Designing a minibinder against a bacterial TatD family hydrolase

Target sequence: MIDSHVHLDADQYADPSGAIKRALEAGVVAMVAPGTGGTSNRCVLDLARRYPRVVYASCGYHPERFELNDADLEQALALIRAERGLLCAVGEVGMPWYGERAREPERLASAARNLARFARTAVEADLPMIIHAPHDSAREALGVLREAEVRRAVFHWHKSDDATTRAILEAGYFISLTPEVAYRDRDKRLAKMVPLGRMLLETDGPWPHGGPFENRPTEPAMIVETVEAVASTLNVRRELVGAVTTINSRMLFRIPP

Starting binder: MLDSFRRDLFAMRDVFWGYRSFGSDFSAEDIVELIKVVVEIIDELSSSDDPDNREVLKLFRKLLKEFIEFLVEIVKRERRR

Here is the predicted structure of the unmutated complex.
């Protein structure tokens, strides 16, 4: 099993060695740690060097980190080019949705231009992309990716209308699901809509989840319960879900078996 | 019970079709893991006397052959690299 999106550099983990060990003991064989820009990008690269063949890093420029400036953008692009041999992806990048100013036309236009730059860099580096584009942002991000001829991407923790969701899948992109499938009707509907061959699984740790996960720290070991939740929702065996979503993550990120 | 096996069949066929259509860089080891899941399902179905399970078993055996052919293609590709 693979956790395709976990912020192992987050303060909540402080020293992620315990969370990584518990995940390995539970049968999680790899974890993708997406950088968000600034120091986060270097932190996840250091984690990938410290945990070879277990932690895989990406470098990005998170669209919801409004404090990041133009120098941070240029540094992220330069770092991706310099470290492409160690990176599994370009990300986390995308379009903003949350926060009071996220949907202002000027911010959206700037985010779209920035996303286009990361998309071109990903294509030149032959790296897949990890996309943050919740809700209406998904259609905007899809347009940018298609114009740049991005062939490999995942829409992380996807939340959009059915037409946009189908268009993402028809473009050949992946969609990842979180532990929310266990308790949230919207996410159960999404799991039924996404072909298993286009599905990744993630925790988005340290982000807290509700339902059966309430008051439990989110960590990569929760992928086991996410596999079970998807299997139950689809009424298929968990071994099938575990095998296919693992293969999909290995193929997208070029993680060796 | 029967619905569960048919849902596994439909899901695996959709996966196979999708993987064949996109022609991505799959490893032989990855396809072997899928074959193991198919073989486990075949073993369970073979233990059943239910006539409906016999038809599903026939379709899984056909799917197993298709995965094995795909595995052979991947192994040939890997040896040429």
């Amino acid at each position: 099993m693979i956790d395709s999106h976990v912020h192992l550099d987050a303060d909540q983990y402080a020293d992620p060695s315990g969370a990584i060990k518990r995940a390995l003991e539970a049968g999680v064989v790899a974890m993708v740690a997406p950088g968000t820009g600034g120091t986060s990008n270097r932190c996840v690269l250091d984690l990938a060097r410290r945990y070879p063949r277990v932690v895989y890093a990406s470098c990005g420029y998170h669209p919801e980190r409004f404090e990041l400036n133009d120098a941070d953008l240029e540094q992220a692009l330069a770092l991706i080019r310099a470290e492409r041999g160690l990176l599994c992806a370009v990300g986390e990048v995308g379009m903003p949705w949350y926060g009071e100013r996220a949907r202002e036309p000027e911010r959206l236009a700037s985010a779209a231009r920035n996303l286009a730059r990361f998309a071109r860099t990903a294509v030149e580096a032959d790296l897949p992309m990890i996309i943050h584009a919740p809700h209406d942002s998904a259609r905007e991000a899809l347009g940018v990716l298609r114009e740049a001829e991005v062939r490999r991407a995942v829409f992380h923790w996807h939340k959009s209308d059915d037409a946009t969701t189908r268009a993402i899948l028809e473009a050949g992109y992946f969609i990842s699901l979180t532990p929310e499938v266990a308790y949230r009707d919207r996410d159960k509907r999404l799991a039924k809509m996404v072909p298993l061959g286009r599905m990744l699984l993630e925790t988005d740790g340290p982000w807290p989840h509700g339902g059966p996960f309430e008051n439990r720290p989110t960590e990569p070991a929760m992928i086991v319960e996410t596999v079970e939740a998807v299997a139950s929702t689809l009424n298929v065996r968990r071994e099938l879900v575990g095998a296919v979503t693992t293969i999909n993550s290995r193929m997208l990120f070029r993680i060796p078996p | 019970m029967l619905d569960s096996f048919r849902r596994d069949l439909f899901a695996m066929r959709d996966v196979f079709w999708g993987y064949r259509s996109f022609g991505s860089d799959f490893s032989a080891e990855d396809i072997v893991e899928l074959i193991k899941v198919v073989v486990e399902i075949i073993d369970e179905l073979s233990s059943s006397d239910d006539p409906d399970n016999r038809e599903v078993l026939k379709l899984f055996r056909k799917l197993l052959k298709e995965f094995i052919e795909f595995l052979v293609e991947i192994v040939k590709r890997e040896r040429r690299r």

None of these binders has been made or tested, so every structure and binding effect below is a prediction.

1. Q: What do D8Q and D25W do together? The binder's D8, in helix 1, forms a salt bridge with target R237 and hydrogen-bonds to its backbone, while loop residue D25 grazes target M251. A: The pair is predicted to weaken binding greatly and is dropped. Q8 keeps the hydrogen bond but has no charge for the salt bridge, and W25 leans on target R254. The whole binder also shifts, so either substitution could be responsible.

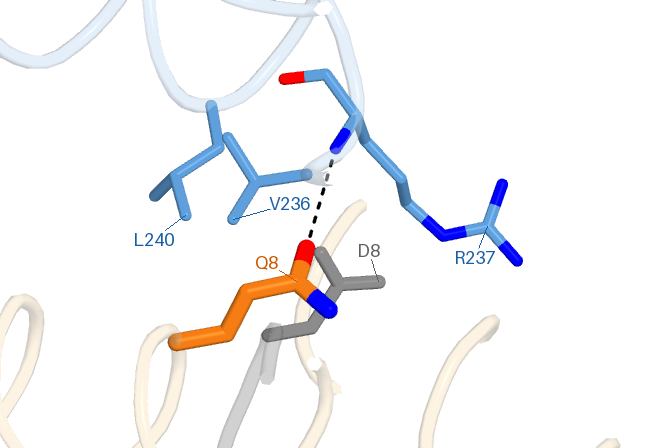
D8Q beside target V236, R237 and L240, with the old side chain gray, the new one orange and target residues blue. These views use one predicted model apiece and draw its polar contacts as dashes; the description keeps to bonds found in a majority of the models.

2. Q: How about F22M with E40K? F22, in helix 1, rests against target G172 and R198, and E40, in helix 2, has no lasting partner on the target. A: This variant is predicted to strengthen binding and becomes the baseline. M22 stays against R198, and K40 forms a salt bridge with target E239. Turning a negative charge positive beside a glutamate plausibly helps, though the flexible methionine may contribute too.

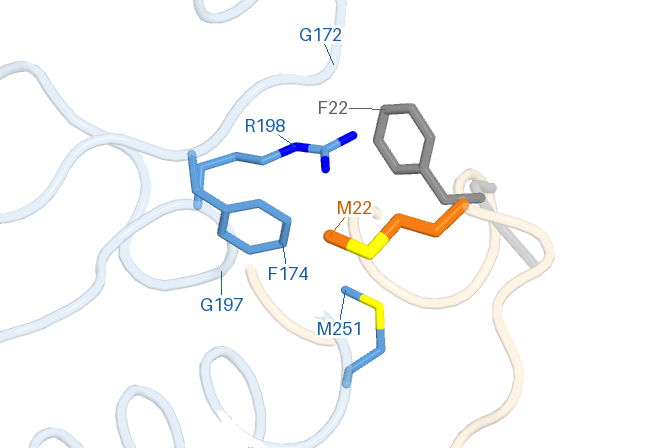
F22M with target G172, F174, G197, R198 and M251.

3. Q: What follows from V15T, D30S and I68E? V15, in helix 1, contacts target L196 and V244. D30, in helix 2, touches target I247 and pairs with R250, while I68, in helix 3, makes no steady target contact. A: The model predicts weaker binding, so the baseline stands. T15 retains only V244 and S30 loses the salt bridge, although binder M22 gains target F174 and M251. E68 still has no partner, but a charge replacing a hydrophobic residue could unsettle the binder's own fold.

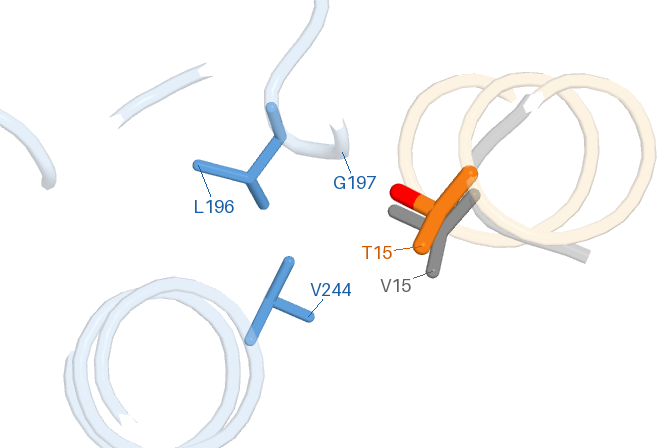
V15T with target L196, G197 and V244.

4. Q: What about R7H and V15W, both in helix 1? R7 lies against target N235, and V15 against target L196 and V244. A: Predicted binding weakens sharply, and neither is kept. H7 adds a hydrogen bond to N235, and W15 reaches target G197, I247 and N248. However, binder Y19 loses its contact with target I247, suggesting that the large ring crowds its neighbor.

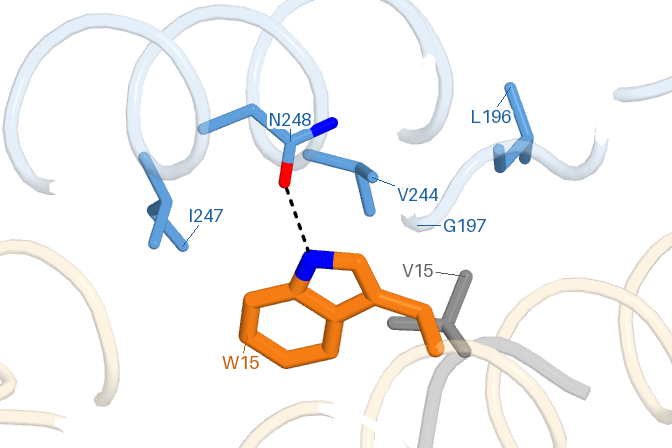
V15W with target L196, G197, V244, I247 and N248.

5. Q: How does the binder respond to R7K, A11S and D30E? R7 touches target N235, A11 in helix 1 brushes target V236 and L240, and D30 meets target I247 and R250. A: Together they are predicted to weaken binding greatly and are discarded. K7 and S11 keep the same partners, while E30 loses the R250 salt bridge despite keeping its charge. A polar serine may also suit its hydrophobic surroundings poorly, but the contacts don't fully explain so large a drop.

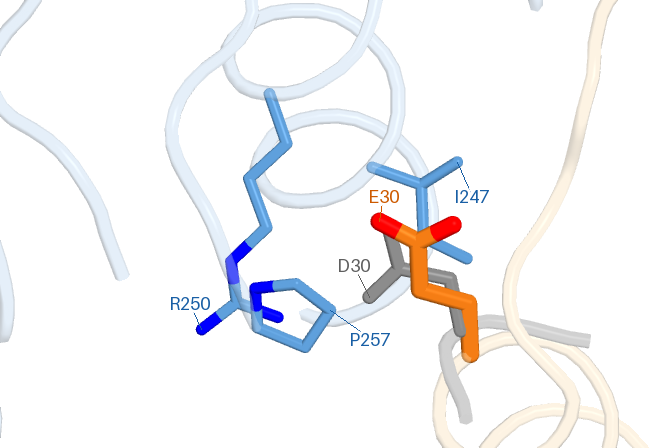
D30E with target I247, R250 and P257.

6. Q: What happens when V15T joins G18I and V37I? V15 contacts target L196 and V244, G18 in helix 1 has no steady partner, and V37 in helix 2 only skims target R237 and E239. A: Binding is predicted to strengthen, and all three enter the baseline. I18 settles against target P195, G197 and R198, and I37 against E239. T15 again keeps only V244, and binder M22 again gains target F174 and M251. Those last changes also appear in variant 3, so the isoleucines are the likelier source of the gain, perhaps by filling space that smaller residues leave empty.

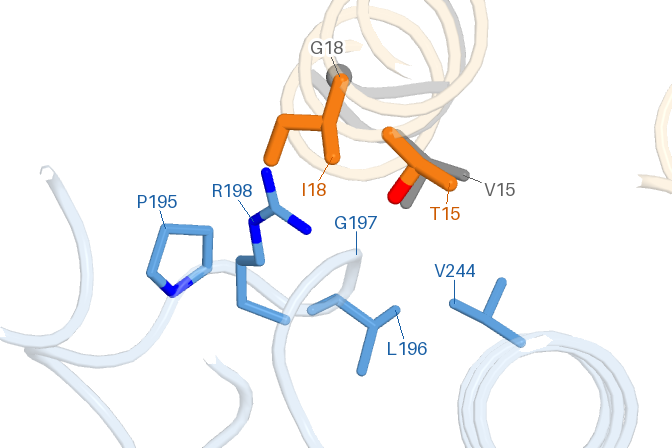
V15T and G18I with target P195, L196, G197, R198 and V244.

7. Q: Where do R7H, D8E and F26T lead? R7 touches target N235, D8 grips target R237, and F26, in the loop, covers target I247 and M251. A: Predicted binding is about the same, and the baseline stays. H7 remains on N235, while E8 preserves both the salt bridge and the backbone hydrogen bond and adds target V236 and L240. T26 holds only M251. The conserved acid probably explains why position 8 tolerates the change.

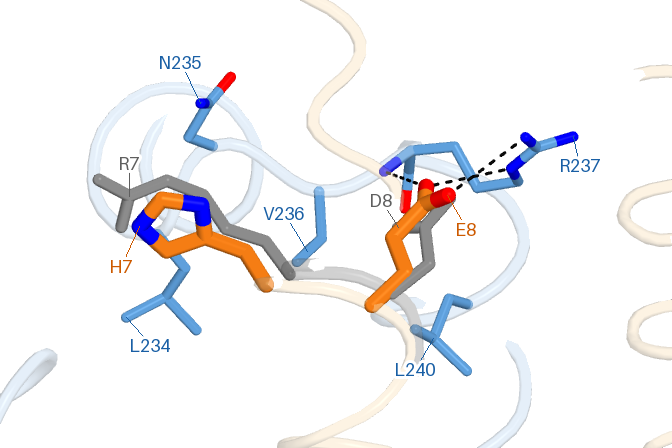
D8E and R7H with target L234, N235, V236, R237 and L240.

8. Q: And R7H and D8E with F26 left in place? The original residues again face target N235 and R237. A: No real change in binding is predicted, so the pair is set aside. E8 behaves as before, and H7 now hydrogen-bonds to N235. Since this variant differs from the previous one only at position 26, the aromatic ring there seems dispensable in this setting.

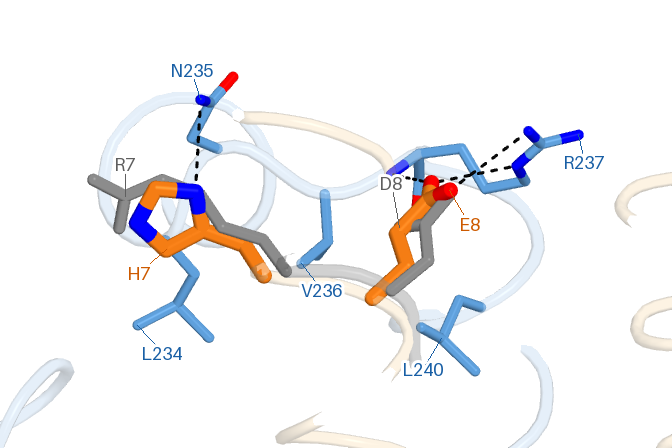
D8E and R7H, without F26T, beside target L234, N235, V236, R237 and L240.

9. Q: What does S4Q do alongside R7H? S4, early in helix 1, just reaches target N235, which R7 also touches. A: This pair leaves predicted binding essentially unchanged and is not adopted. Q4 and H7 both lie against N235, but extra contact with this polar loop residue appears to be worth little.

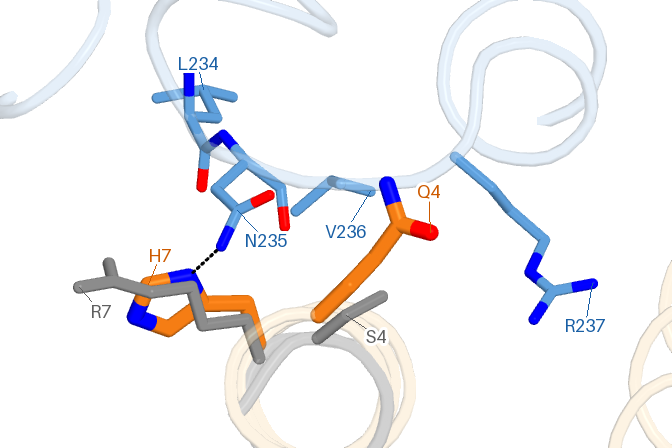
R7H and S4Q with target L234, N235, V236 and R237.

10. Q: What comes of F5Y and D43R? F5, in helix 1, grazes target R237, and D43, in helix 2, has no stable target contact. A: The prediction is for similar binding, and the baseline holds. Y5 is just as marginal and R43 finds no partner. Unlike the charge reversal at position 40, this one creates no salt bridge with the target.

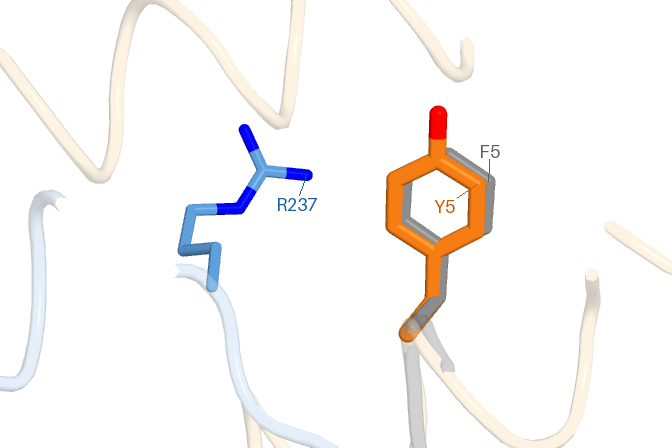
F5Y beside target R237.

11. Q: How do M12L and D30S fare? M12, in helix 1, sits on target L240, and D30 contacts target I247 and R250. A: They are predicted to make little difference to binding and are not carried forward. L12 supplies a similar hydrophobic contact with L240, and S30 keeps I247 but gives up the salt bridge. That bridge therefore looks optional, which makes its loss a less convincing explanation for variants 3 and 5.

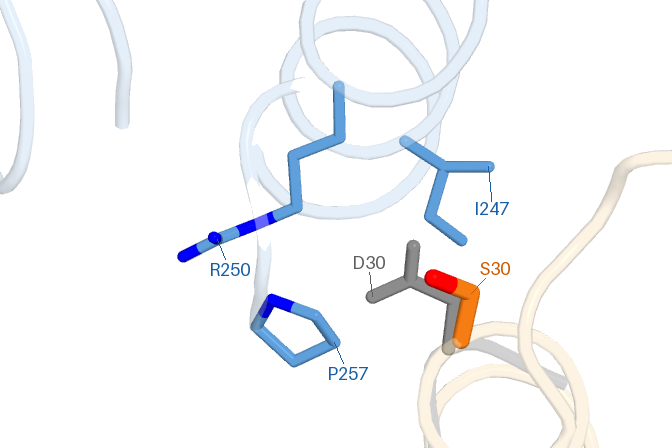
D30S with target I247, R250 and P257.

12. Q: What is the effect of S4T, D8R and A11G? S4 brushes target N235, D8 pairs with target R237, and A11 lightly touches target L196, V236 and L240. A: Binding is predicted to weaken severely, and the variant is dropped. T4 gains a hydrogen bond to N235, but R8 puts a positive charge beside R237 and G11 loses touch with the target. The bridge from binder K40 to target E239 also disappears. Charge repulsion is a likely cause, and glycine may loosen the helix as well.

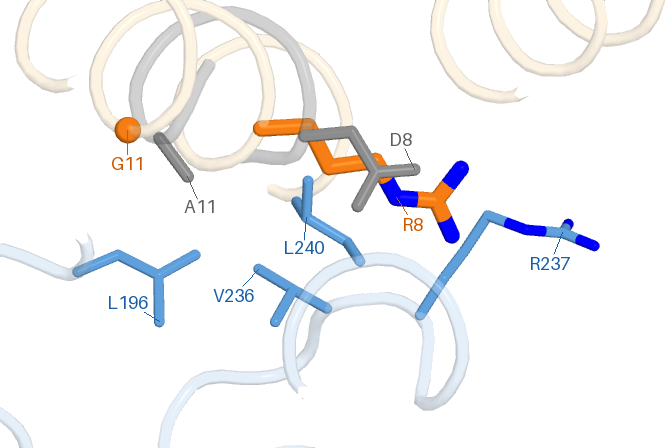
D8R and A11G with target L196, V236, R237 and L240.

13. Q: What if D8L, T15M and D30M are combined? D8 engages target R237, T15 rests on target V244, and D30 meets target I247 and R250. A: A large weakening of binding is predicted, so none is retained. L8 touches target L240 instead of R237, M15 extends to target G197, and M30 trades R250 for target M251. Binder K40 again loses target E239. The added hydrophobic contacts apparently cannot replace the lost polar ones.

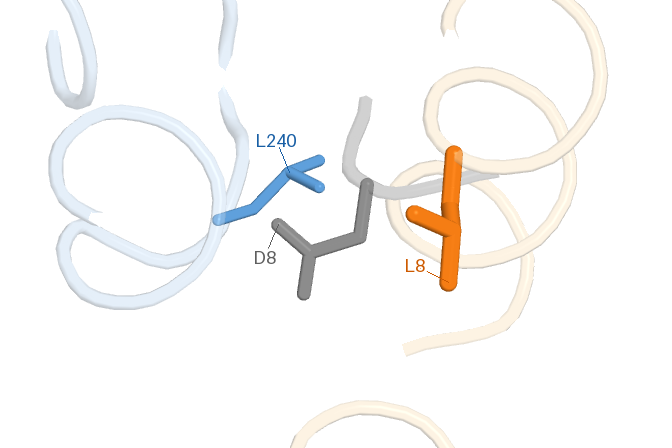
D8L beside target L240, with the old binder laid onto the new pose.

14. Q: How do D8W, M22N and S27V play out? D8 bonds with target R237, M22 contacts target F174, R198 and M251, and loop residue S27 touches target P257. A: Predicted binding is much weaker, leaving the baseline as it is. W8 lies against target V236 and R237 and hydrogen-bonds to the N235 backbone, but cannot form a salt bridge. N22 hydrogen-bonds to R198 while abandoning F174 and M251, and V27 keeps P257. Losing the acid, the methionine's hydrophobic contacts or both could account for the result.

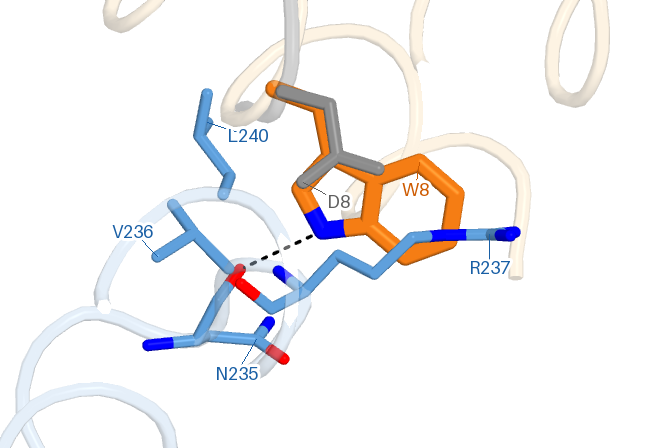
D8W with target N235, V236, R237 and L240.

15. Q: What do T15F, Y19L and E29N bring? T15 touches target V244. Y19, in helix 1, lies on target I247 and hydrogen-bonds to N248, while E29, in helix 2, contacts target P257. A: The trio is predicted to weaken binding greatly and is discarded. F15 spreads onto target G197 and I247, L19 touches only target M251, and N29 loses P257. Binder I18 also slips off target P195 and R198. Bulk at position 15 may again disturb its neighbors, though the lost tyrosine hydrogen bond could matter as much.

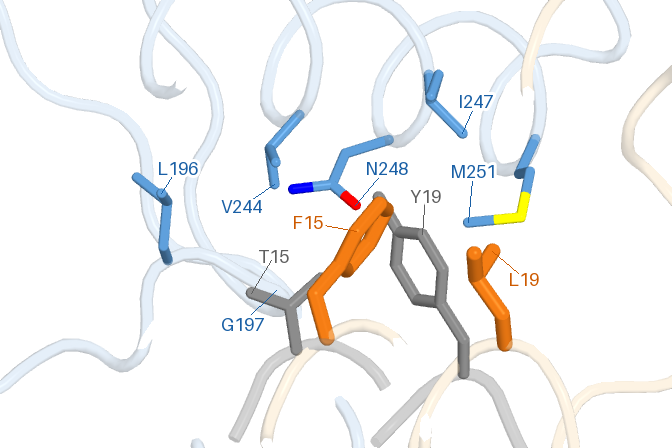
T15F and Y19L with target L196, G197, V244, I247, N248 and M251.

The best design is variant 6, which carries V15T, G18I, F22M, V37I and E40K. It is predicted to bind more strongly than the starting binder, with a confidently modelled interface.

Final binder: MLDSFRRDLFAMRDTFWIYRSMGSDFSAEDIVELIKIVVKIIDELSSSDDPDNREVLKLFRKLLKEFIEFLVEIVKRERRR

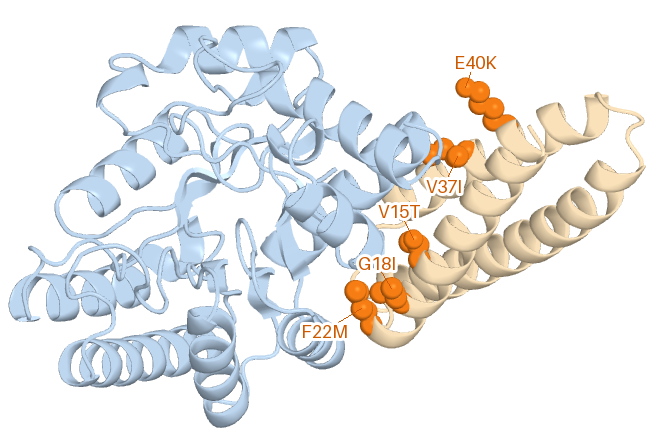
The final complex, with the target pale blue, the binder pale orange and side chains that differ from the start as orange spheres.

So what does this target want? The predictions favor an acid at binder position 8, either aspartate or glutamate, facing target R237. Every variant without one has much weaker predicted binding, although each carries other substitutions too. Binder E44 also pairs with R237, and a lysine at 40 complements target E239.

Along helix 1, the models favor methionine or leucine at 12 against target L240, and a compact valine or threonine at 15 against V244. The best design adds isoleucine at 18 beside the target's P195 to R198 loop and methionine at 22 against F174, R198 and M251, while keeping Y19 on I247 and N248. In helix 2, binder L34 and I37 rest on target I247 and E239, respectively.

Binder positions 4, 5, 7, 26, 30 and 43 each accept at least one substitution with little predicted effect. The changes to avoid, judging from the combinations tried, are a neutral or positive residue at 8, a bulky one at 15, and possibly serine or glycine in place of A11.